Side-chain changes in a nanobody directed at the UPF0102 protein DEO54_10385

The target was DEO54_10385, a bacterial protein of the UPF0102 family. Its site combined the N-terminal segment and nearby helices with strands close to the C-terminus. All structures and binding effects described here were predicted rather than measured, and may be mistaken.

Target sequence: MINFGTEAVNLVKVGRREKGSAAEDLALEFLLKRGLVLLERNWRVGHKELDLLMKSTNEATEEQRLHVIEVRSLSEPNLQLPFETVDIKKQRAVISAASAYIYRNQIMYETQFDIVSVLFEKDGNIRIDYLPEAFNPKW

Starting nanobody: QLQLVESGGGLVQAGGSLRLSCTASGSVDEMGWFRQGPGKEREFVAVIPIDDGKAYYVDSVKGRFTISRDNAKNTLYLQMNSLKSEDTAVYYCAAYRVGENSMSIYWGKGTRVTVSS

Co-folded model of the target and the binder:
């Protein structure tokens, strides 16, 4: 509730770099409202970083899943950035970092890789799109 | 596209009252008021959710401002009493619309409130 106002104001006023940090805050709030639980934010291994690591629990089966979430920050044309899907090199880096996290924390439940895209429109409006299971590792 | 249209701003003397309105062109999940004073960052004022109706206010307006919502009209109100010069700002309506795998945040263009002595 209270975060609605604060996050919206911060995102309207930030530049491109700060929009990246604001995009992560919005993605986290969106996923928390969907019932996911935060495990780690900006988790690092070597030179790699995972944006959000979260957990879901299926209410009916109590089955848990690890969500490795990549957050993308996108802006409309007057802050022109190349729009790119998560390329193969980035996917491999995320999978490798996730494997390190899984090993170190003895994660025994399934893992999925998600994308949250946060679009900052030129009129100040914001659109968030969640792409669950956006890519799958070849283990 | 969802649109938010504010009205009710104007010039008023300190101690006076104004009522702001904001009409959404479609259904929304949460609505709130923000303001931006001269040379300042935009700040939160008040919010009310569609379902449970418990309003939240920034401390500086508690007891003076009342937010309310008419869901049948998709209209948000802000009753502003005991106005002070520090309340001078452009007031913006904001709304959240939540989809199955998406969320959108919409802003109105604002309505100007000037409080003079």
């Amino acid at each position: 509730m209270i975060n609605f106002g604060t996050e919206a104001v911060n995102l309207v006023k930030v530049g491109r770099r700060e929009k990246g940090s604001a995009a992560e805050d919005l993605a986290l709030e969106f996923l928390l409202k969907r019932g996911l639980v935060l495990l780690e934010r900006n988790w690092r291994v070597g030179h790699k970083e995972l944006d959000l690591l979260m957990k879901s629990t299926n209410e009916a089966t109590e089955e848990q899943r690890l969500h490795v979430i990549e957050v993308r920050s996108l802006s409309e044309p007057n802050l022109q950035l190349p729009f790119e899907t998560v390329d193969i090199k980035k996917q491999r880096a995320v999978i490798s970092a996730a494997s390190a996290y899984i090993y170190r924390n003895q994660i025994m439940y399934e893992t999925q890789f998600d994308i949250v895209s946060v679009l900052f429109e030129k009129d100040g409006n914001i659109r968030i799109d969640y792409l669950p299971e956006a890519f799958n590792p070849k283990w | 596209q969802l649109q938010l249209v504010e009205s009710g701003g104007g010039l008023v003397q300190a101690g006076g009252s104004l009522r702001l309105s904001c009409t959404a062109s479609g259904s929304v999940d949460e609505m709130g008021w923000f303001r931006q004073g001269p040379g300042k960052e935009r700040e939160f004022v008040a919010v009310i959710p569609i379902d449970d109706g418990k309003a939240y206010y920034v401390d500086s307006v508690k007891g003076r401002f009342t937010i309310s919502r008419d869901n049948a009209k998709n209209t948000l109100y802000l009753q502003m009493n005991s106005l002070k010069s520090e309340d001078t700002a452009v007031y913006y309506c904001a709304a959240y619309r939540v989809g199955e795998n998406s969320m959108s945040i919409y802003w109105g263009k604002g309505t100007r409130v000037t409080v003079s002595s």

Residues were numbered sequentially along each chain, not by an antibody scheme. In the starting design, which served as the first lead, the nanobody's CDR3 loop ran alongside a target strand, with N101, M103 and I105 forming backbone hydrogen bonds to target Y130, I128 and I126, respectively.

Round 1 changed Y to W at position 96 and N to I at position 101, both in CDR3, and the design ranked far lower. Y96 had rested against target F4, while N101 had lain against target Y130 and hydrogen-bonded to R34. The variant could not be placed reliably on the target, so neither change could be singled out.

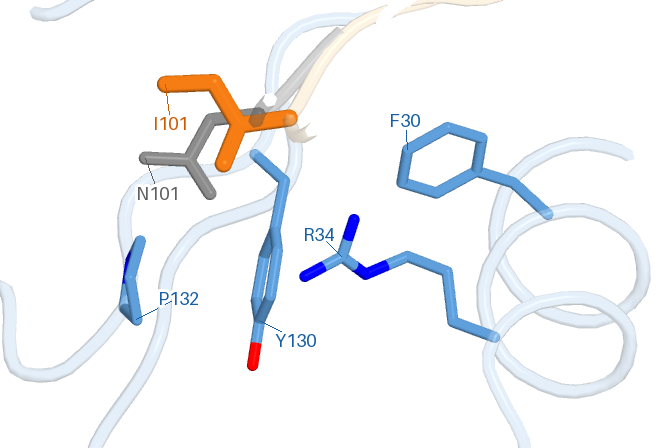
N to I at position 101 near target F30, R34, Y130 and P132, with the old side chain gray, the new one orange and target residues blue. The close-ups each come from a single predicted structure, whose polar contacts are dashed; the description keeps to bonds found in a majority of the models.

In round 2, Y to L at position 106, at the end of CDR3, left the ranking about the same. Leucine lay against target N125 as tyrosine had, suggesting that this contact did not need an aromatic ring.

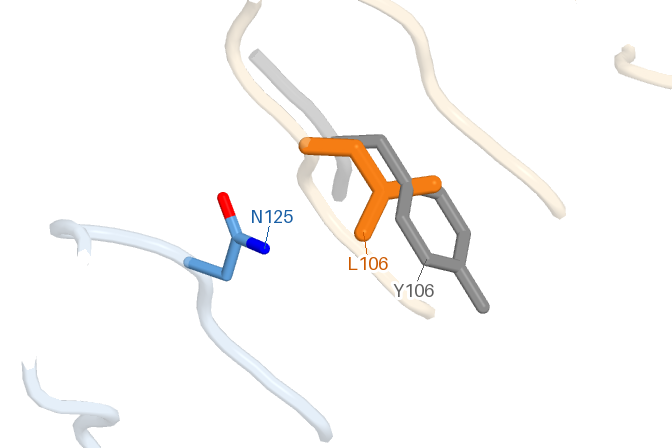
Y to L at position 106, beside target N125.

Round 3 tried V to L at position 47, at the start of CDR2, and made little difference. Valine had packed against target F4, whereas leucine only grazed N3 and G5, so the original contact probably contributed little.

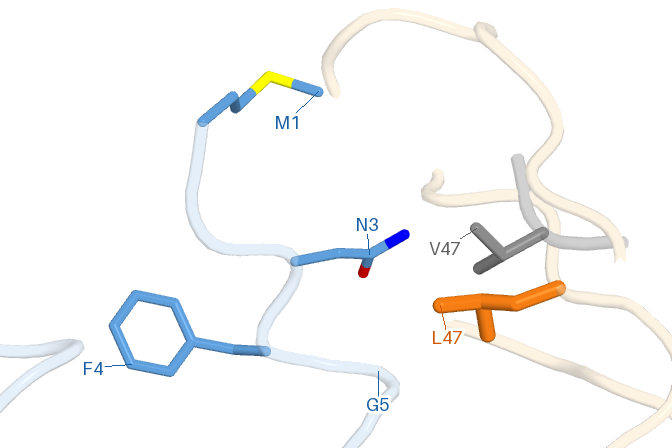
V to L at position 47, with target M1, N3, F4 and G5.

With N to L at position 101, round 4 ranked level with the current lead. Leucine kept the backbone bond to target Y130 and leaned on P132, but lost the hydrogen bond to R34. The backbone of binder G99 bonded to that arginine instead, perhaps compensating.

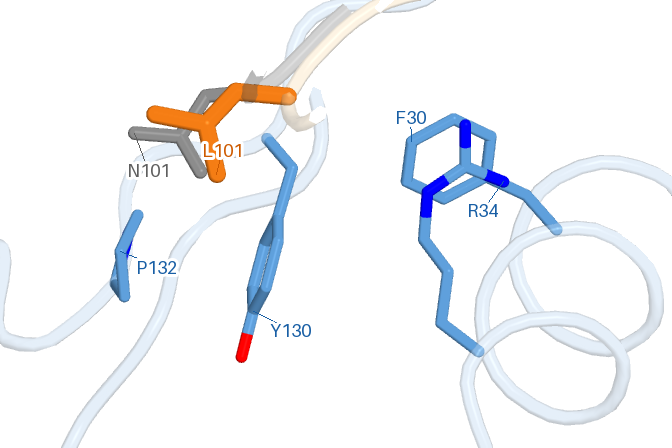
N to L at position 101, among target F30, R34, Y130 and P132.

Round 5 changed E to W at position 30, in CDR1, and the modelled interface deteriorated. Glutamate had only brushed target M1, F4 and K33. Tryptophan settled against F4, and binder F34 reached target V12 in a shifted pose. These added contacts did not explain the decline.

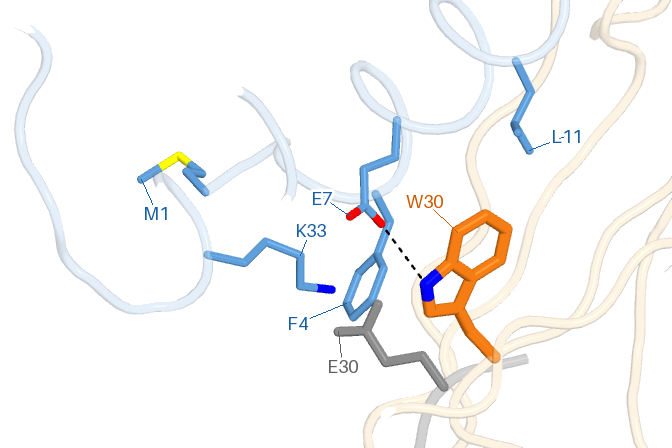
E to W at position 30, with target M1, F4, E7, L11 and K33.

Round 6 combined N to P at position 101 with S to V at position 102 and ranked far lower. S102 had only skimmed target F30 and the strand from R127 to D129, and the variant had no dependable binding arrangement. Proline lacks an amide hydrogen and restricts the backbone, so it may have disrupted pairing with target Y130, although its effect was not isolated.

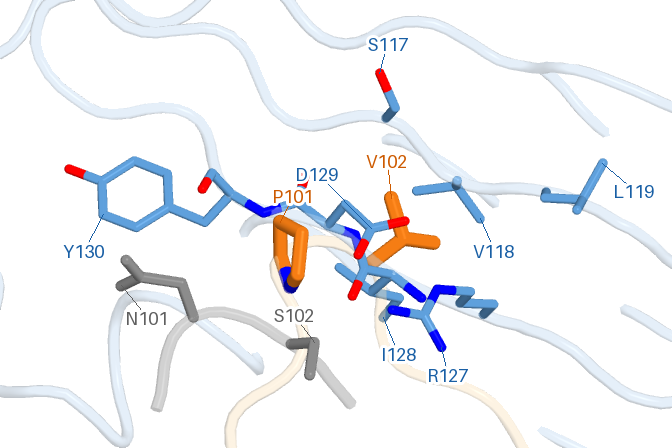
N to P at position 101 and S to V at position 102, laid onto the earlier design's pose beside target R127 to Y130.

In round 7, Y to V at position 96 improved the modelled interface. Valine still touched target F4, but the nanobody shifted, bringing its F34, F44 and I105 against target V12, V9 and L11, respectively, while its M103 slipped off the side of target I128. The smaller residue plausibly let the nanobody settle onto the hydrophobic face of the helix. This variant replaced the starting design as the current lead.

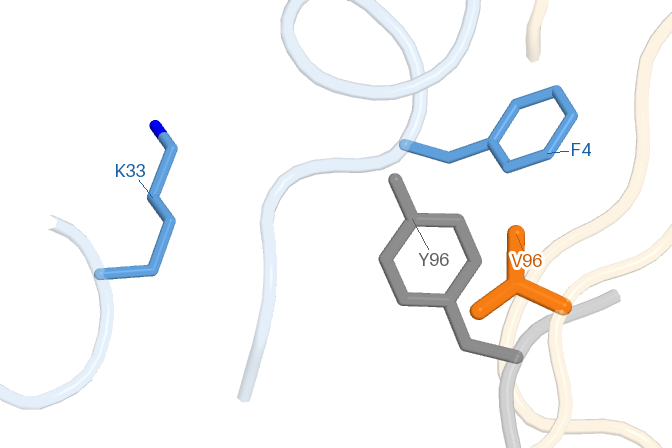
Y to V at position 96, with target F4 and K33.

Round 8 introduced S to H at position 104, in CDR3, with essentially no effect on rank. Serine had scarcely met target I126 and R127, whereas histidine lay against R127 and hydrogen-bonded to E121. The extra contacts brought no evident benefit, and the change was not kept.

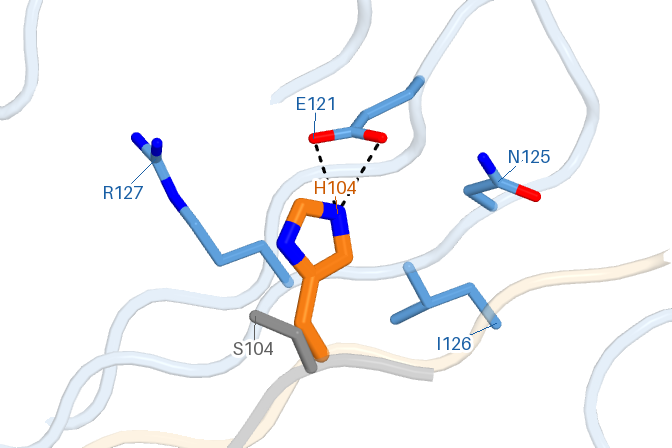
S to H at position 104, near target E121, N125, I126 and R127.

After E to Y at position 30 in round 9, the ranking held steady. Both side chains contacted target F4, and binder F34 gained contact with target V9. As with tryptophan, an aromatic ring here offered no advantage.

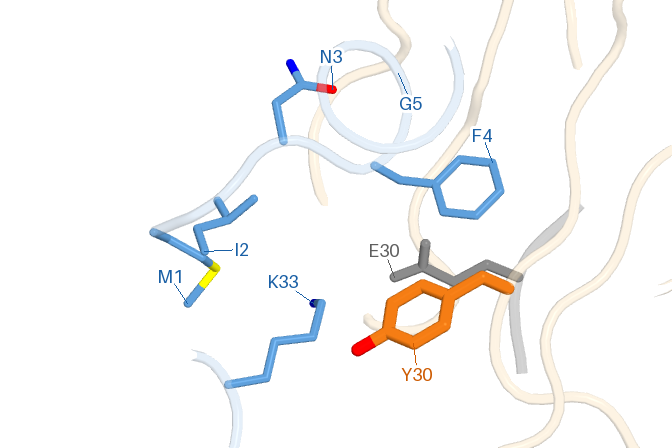
E to Y at position 30, with target M1 to G5 and K33.

Round 10, N to V at position 101, ranked lower than the current lead. The backbone bond to target Y130 survived and binder M103 regained packing with target I128, but position 101 lost its bond to R34 and its packing against Y130. Since leucine had been tolerated, valine's branching next to the backbone seemed a likelier cause than hydrophobicity. The isoleucine of round 1 shared that shape.

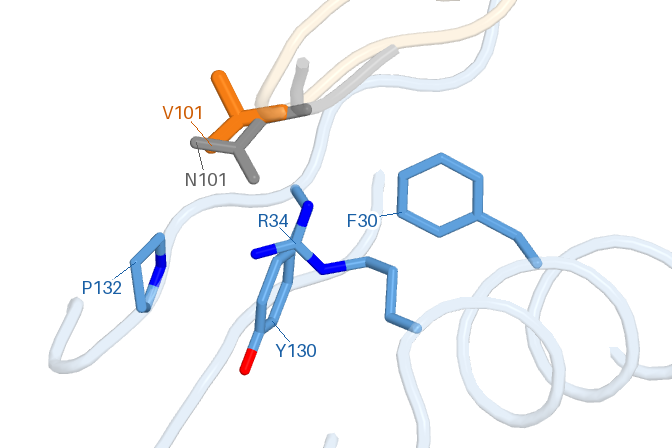
N to V at position 101, with target F30, R34, Y130 and P132.

Round 11 paired E to T at position 30 with N to E at position 101, and the modelled interface deteriorated. Position 30 moved from target F4 to L11. E101 kept the backbone bond to target Y130 but lay against P132, forming no salt bridge with R34. As the pose shifted, binder F34 and V96 met target L11, while binder F44 and I105 lost their helix contacts. The effects of the two changes could not be separated.

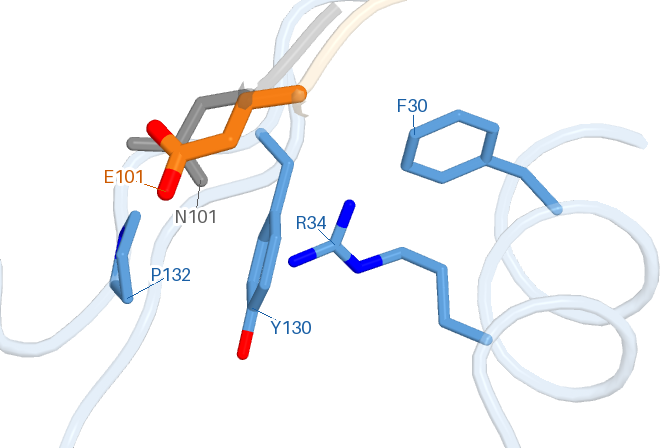
N to E at position 101, near target F30, R34, Y130 and P132.

In round 12, V to G at position 98 and N to D at position 101 together left the rank much as it was. Neither residue at CDR3 position 98 held a steady target contact. Aspartate, close to asparagine in shape, preserved the contacts with target Y130 and formed a salt bridge with R34. Any gain may have been offset by a shift in pose that traded some helix contacts for others.

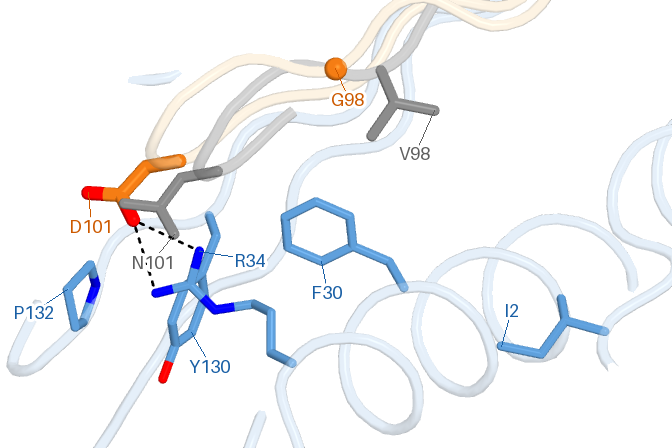
N to D at position 101 and V to G at position 98, with target I2, F30, R34 and Y130.

Round 13 changed M to I at position 31, and the design ranked on a par with the current lead. This position at the end of CDR1 usually faces the nanobody core, and neither residue engaged the target steadily. Contacts elsewhere were reshuffled, with binder F34 moving from target V12 to V9. The round 7 design remained the current lead.

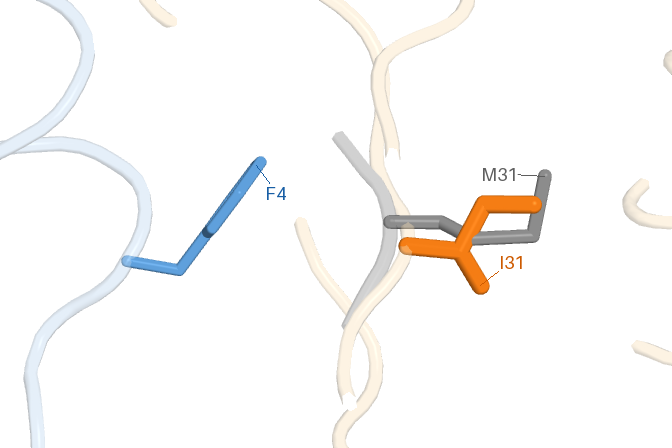
M to I at position 31, with target F4.

Round 14 brought V to D at position 98 together with S to T at position 102, and the modelled interface improved. Where valine had made no lasting contact, D98 formed salt bridges with target K33 and R34. Position 102 exchanged packing against target D129 for a backbone hydrogen bond to R34, which also gained a bond from binder G99 and lost the one from N101. Binder M103 again packed against target I128. Matching an acid to this basic patch was a plausible cause, although neither change was tested alone. Both were carried forward.

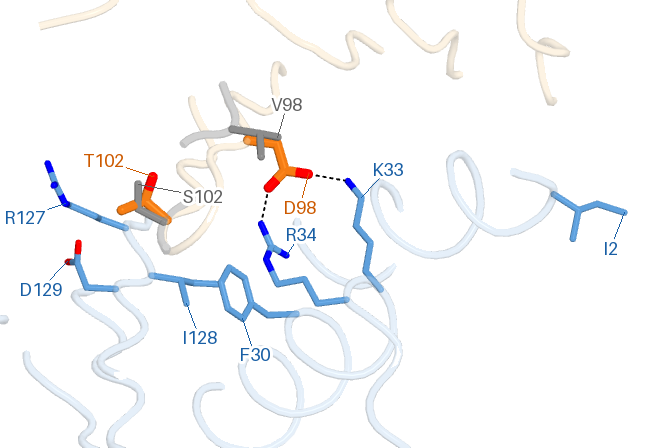
S to T at position 102 and V to D at position 98, with target F30, K33, R34 and R127 to D129.

With I to L at position 105, in CDR3, round 15 ranked higher than the current lead. Leucine retained the backbone bond to target I126 and the packing with L11 and I126, and also reached A8. Branching farther from the backbone apparently suited the hydrophobic space between helix and strand. Elsewhere, binder E30 moved from target F4 to T6 and E7, hydrogen-bonding to the E7 backbone, and binder Y106 left target N125. The change was kept.

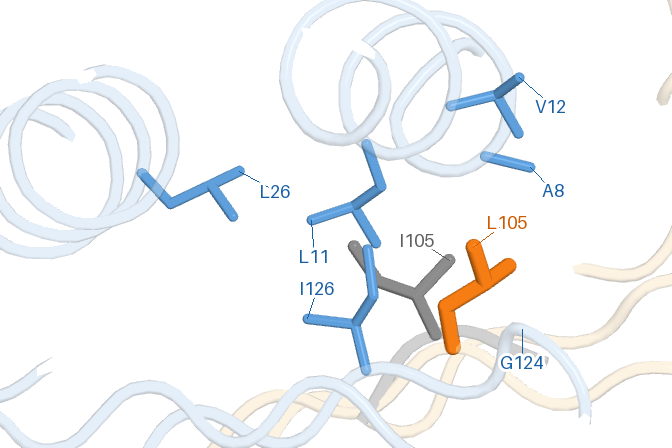
I to L at position 105, among target A8, L11, V12 and I126.

The best design overall was that of round 15, which carried V96, D98, T102 and L105. It ranked far higher than the starting nanobody, and its interface was predicted with confidence.

Final nanobody: QLQLVESGGGLVQAGGSLRLSCTASGSVDEMGWFRQGPGKEREFVAVIPIDDGKAYYVDSVKGRFTISRDNAKNTLYLQMNSLKSEDTAVYYCAAVRDGENTMSLYWGKGTRVTVSS

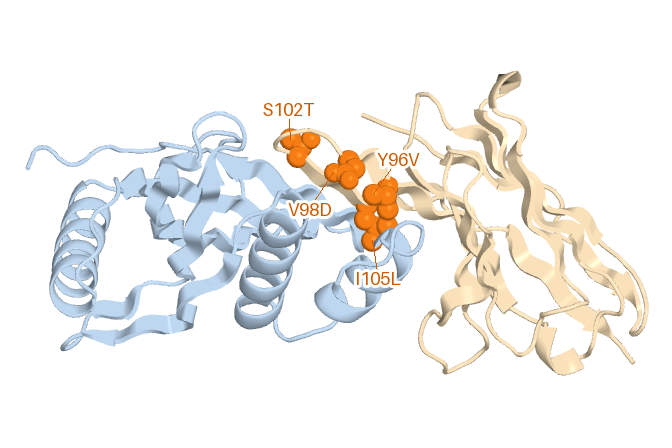
The whole final complex, with the target pale blue, the binder pale orange and side chains that differ from the start as orange spheres.

Taken together, the predictions favored a binder that paired its backbone at positions 101, 103 and 105 with the target strand while covering the neighboring helices. Hydrophobic side chains carried the packing: M103 against target L11, F30 and I128, L105 between helix and strand, and the framework residues F34, F44 and W107 around target V9 and V12. Position 96 fared better with a small aliphatic residue than with tyrosine. At target K33 and R34, the favored arrangement combined an acidic residue at binder position 98 with threonine at 102 and backbone hydrogen bonds from the loop.

The predictions argued against tryptophan at position 30 and valine at 101, where asparagine, leucine and aspartate were tolerated. Isoleucine, proline and glutamate at 101 were also suspect, as were tryptophan at 96, valine at 102 and threonine at 30, though each appeared only alongside another change.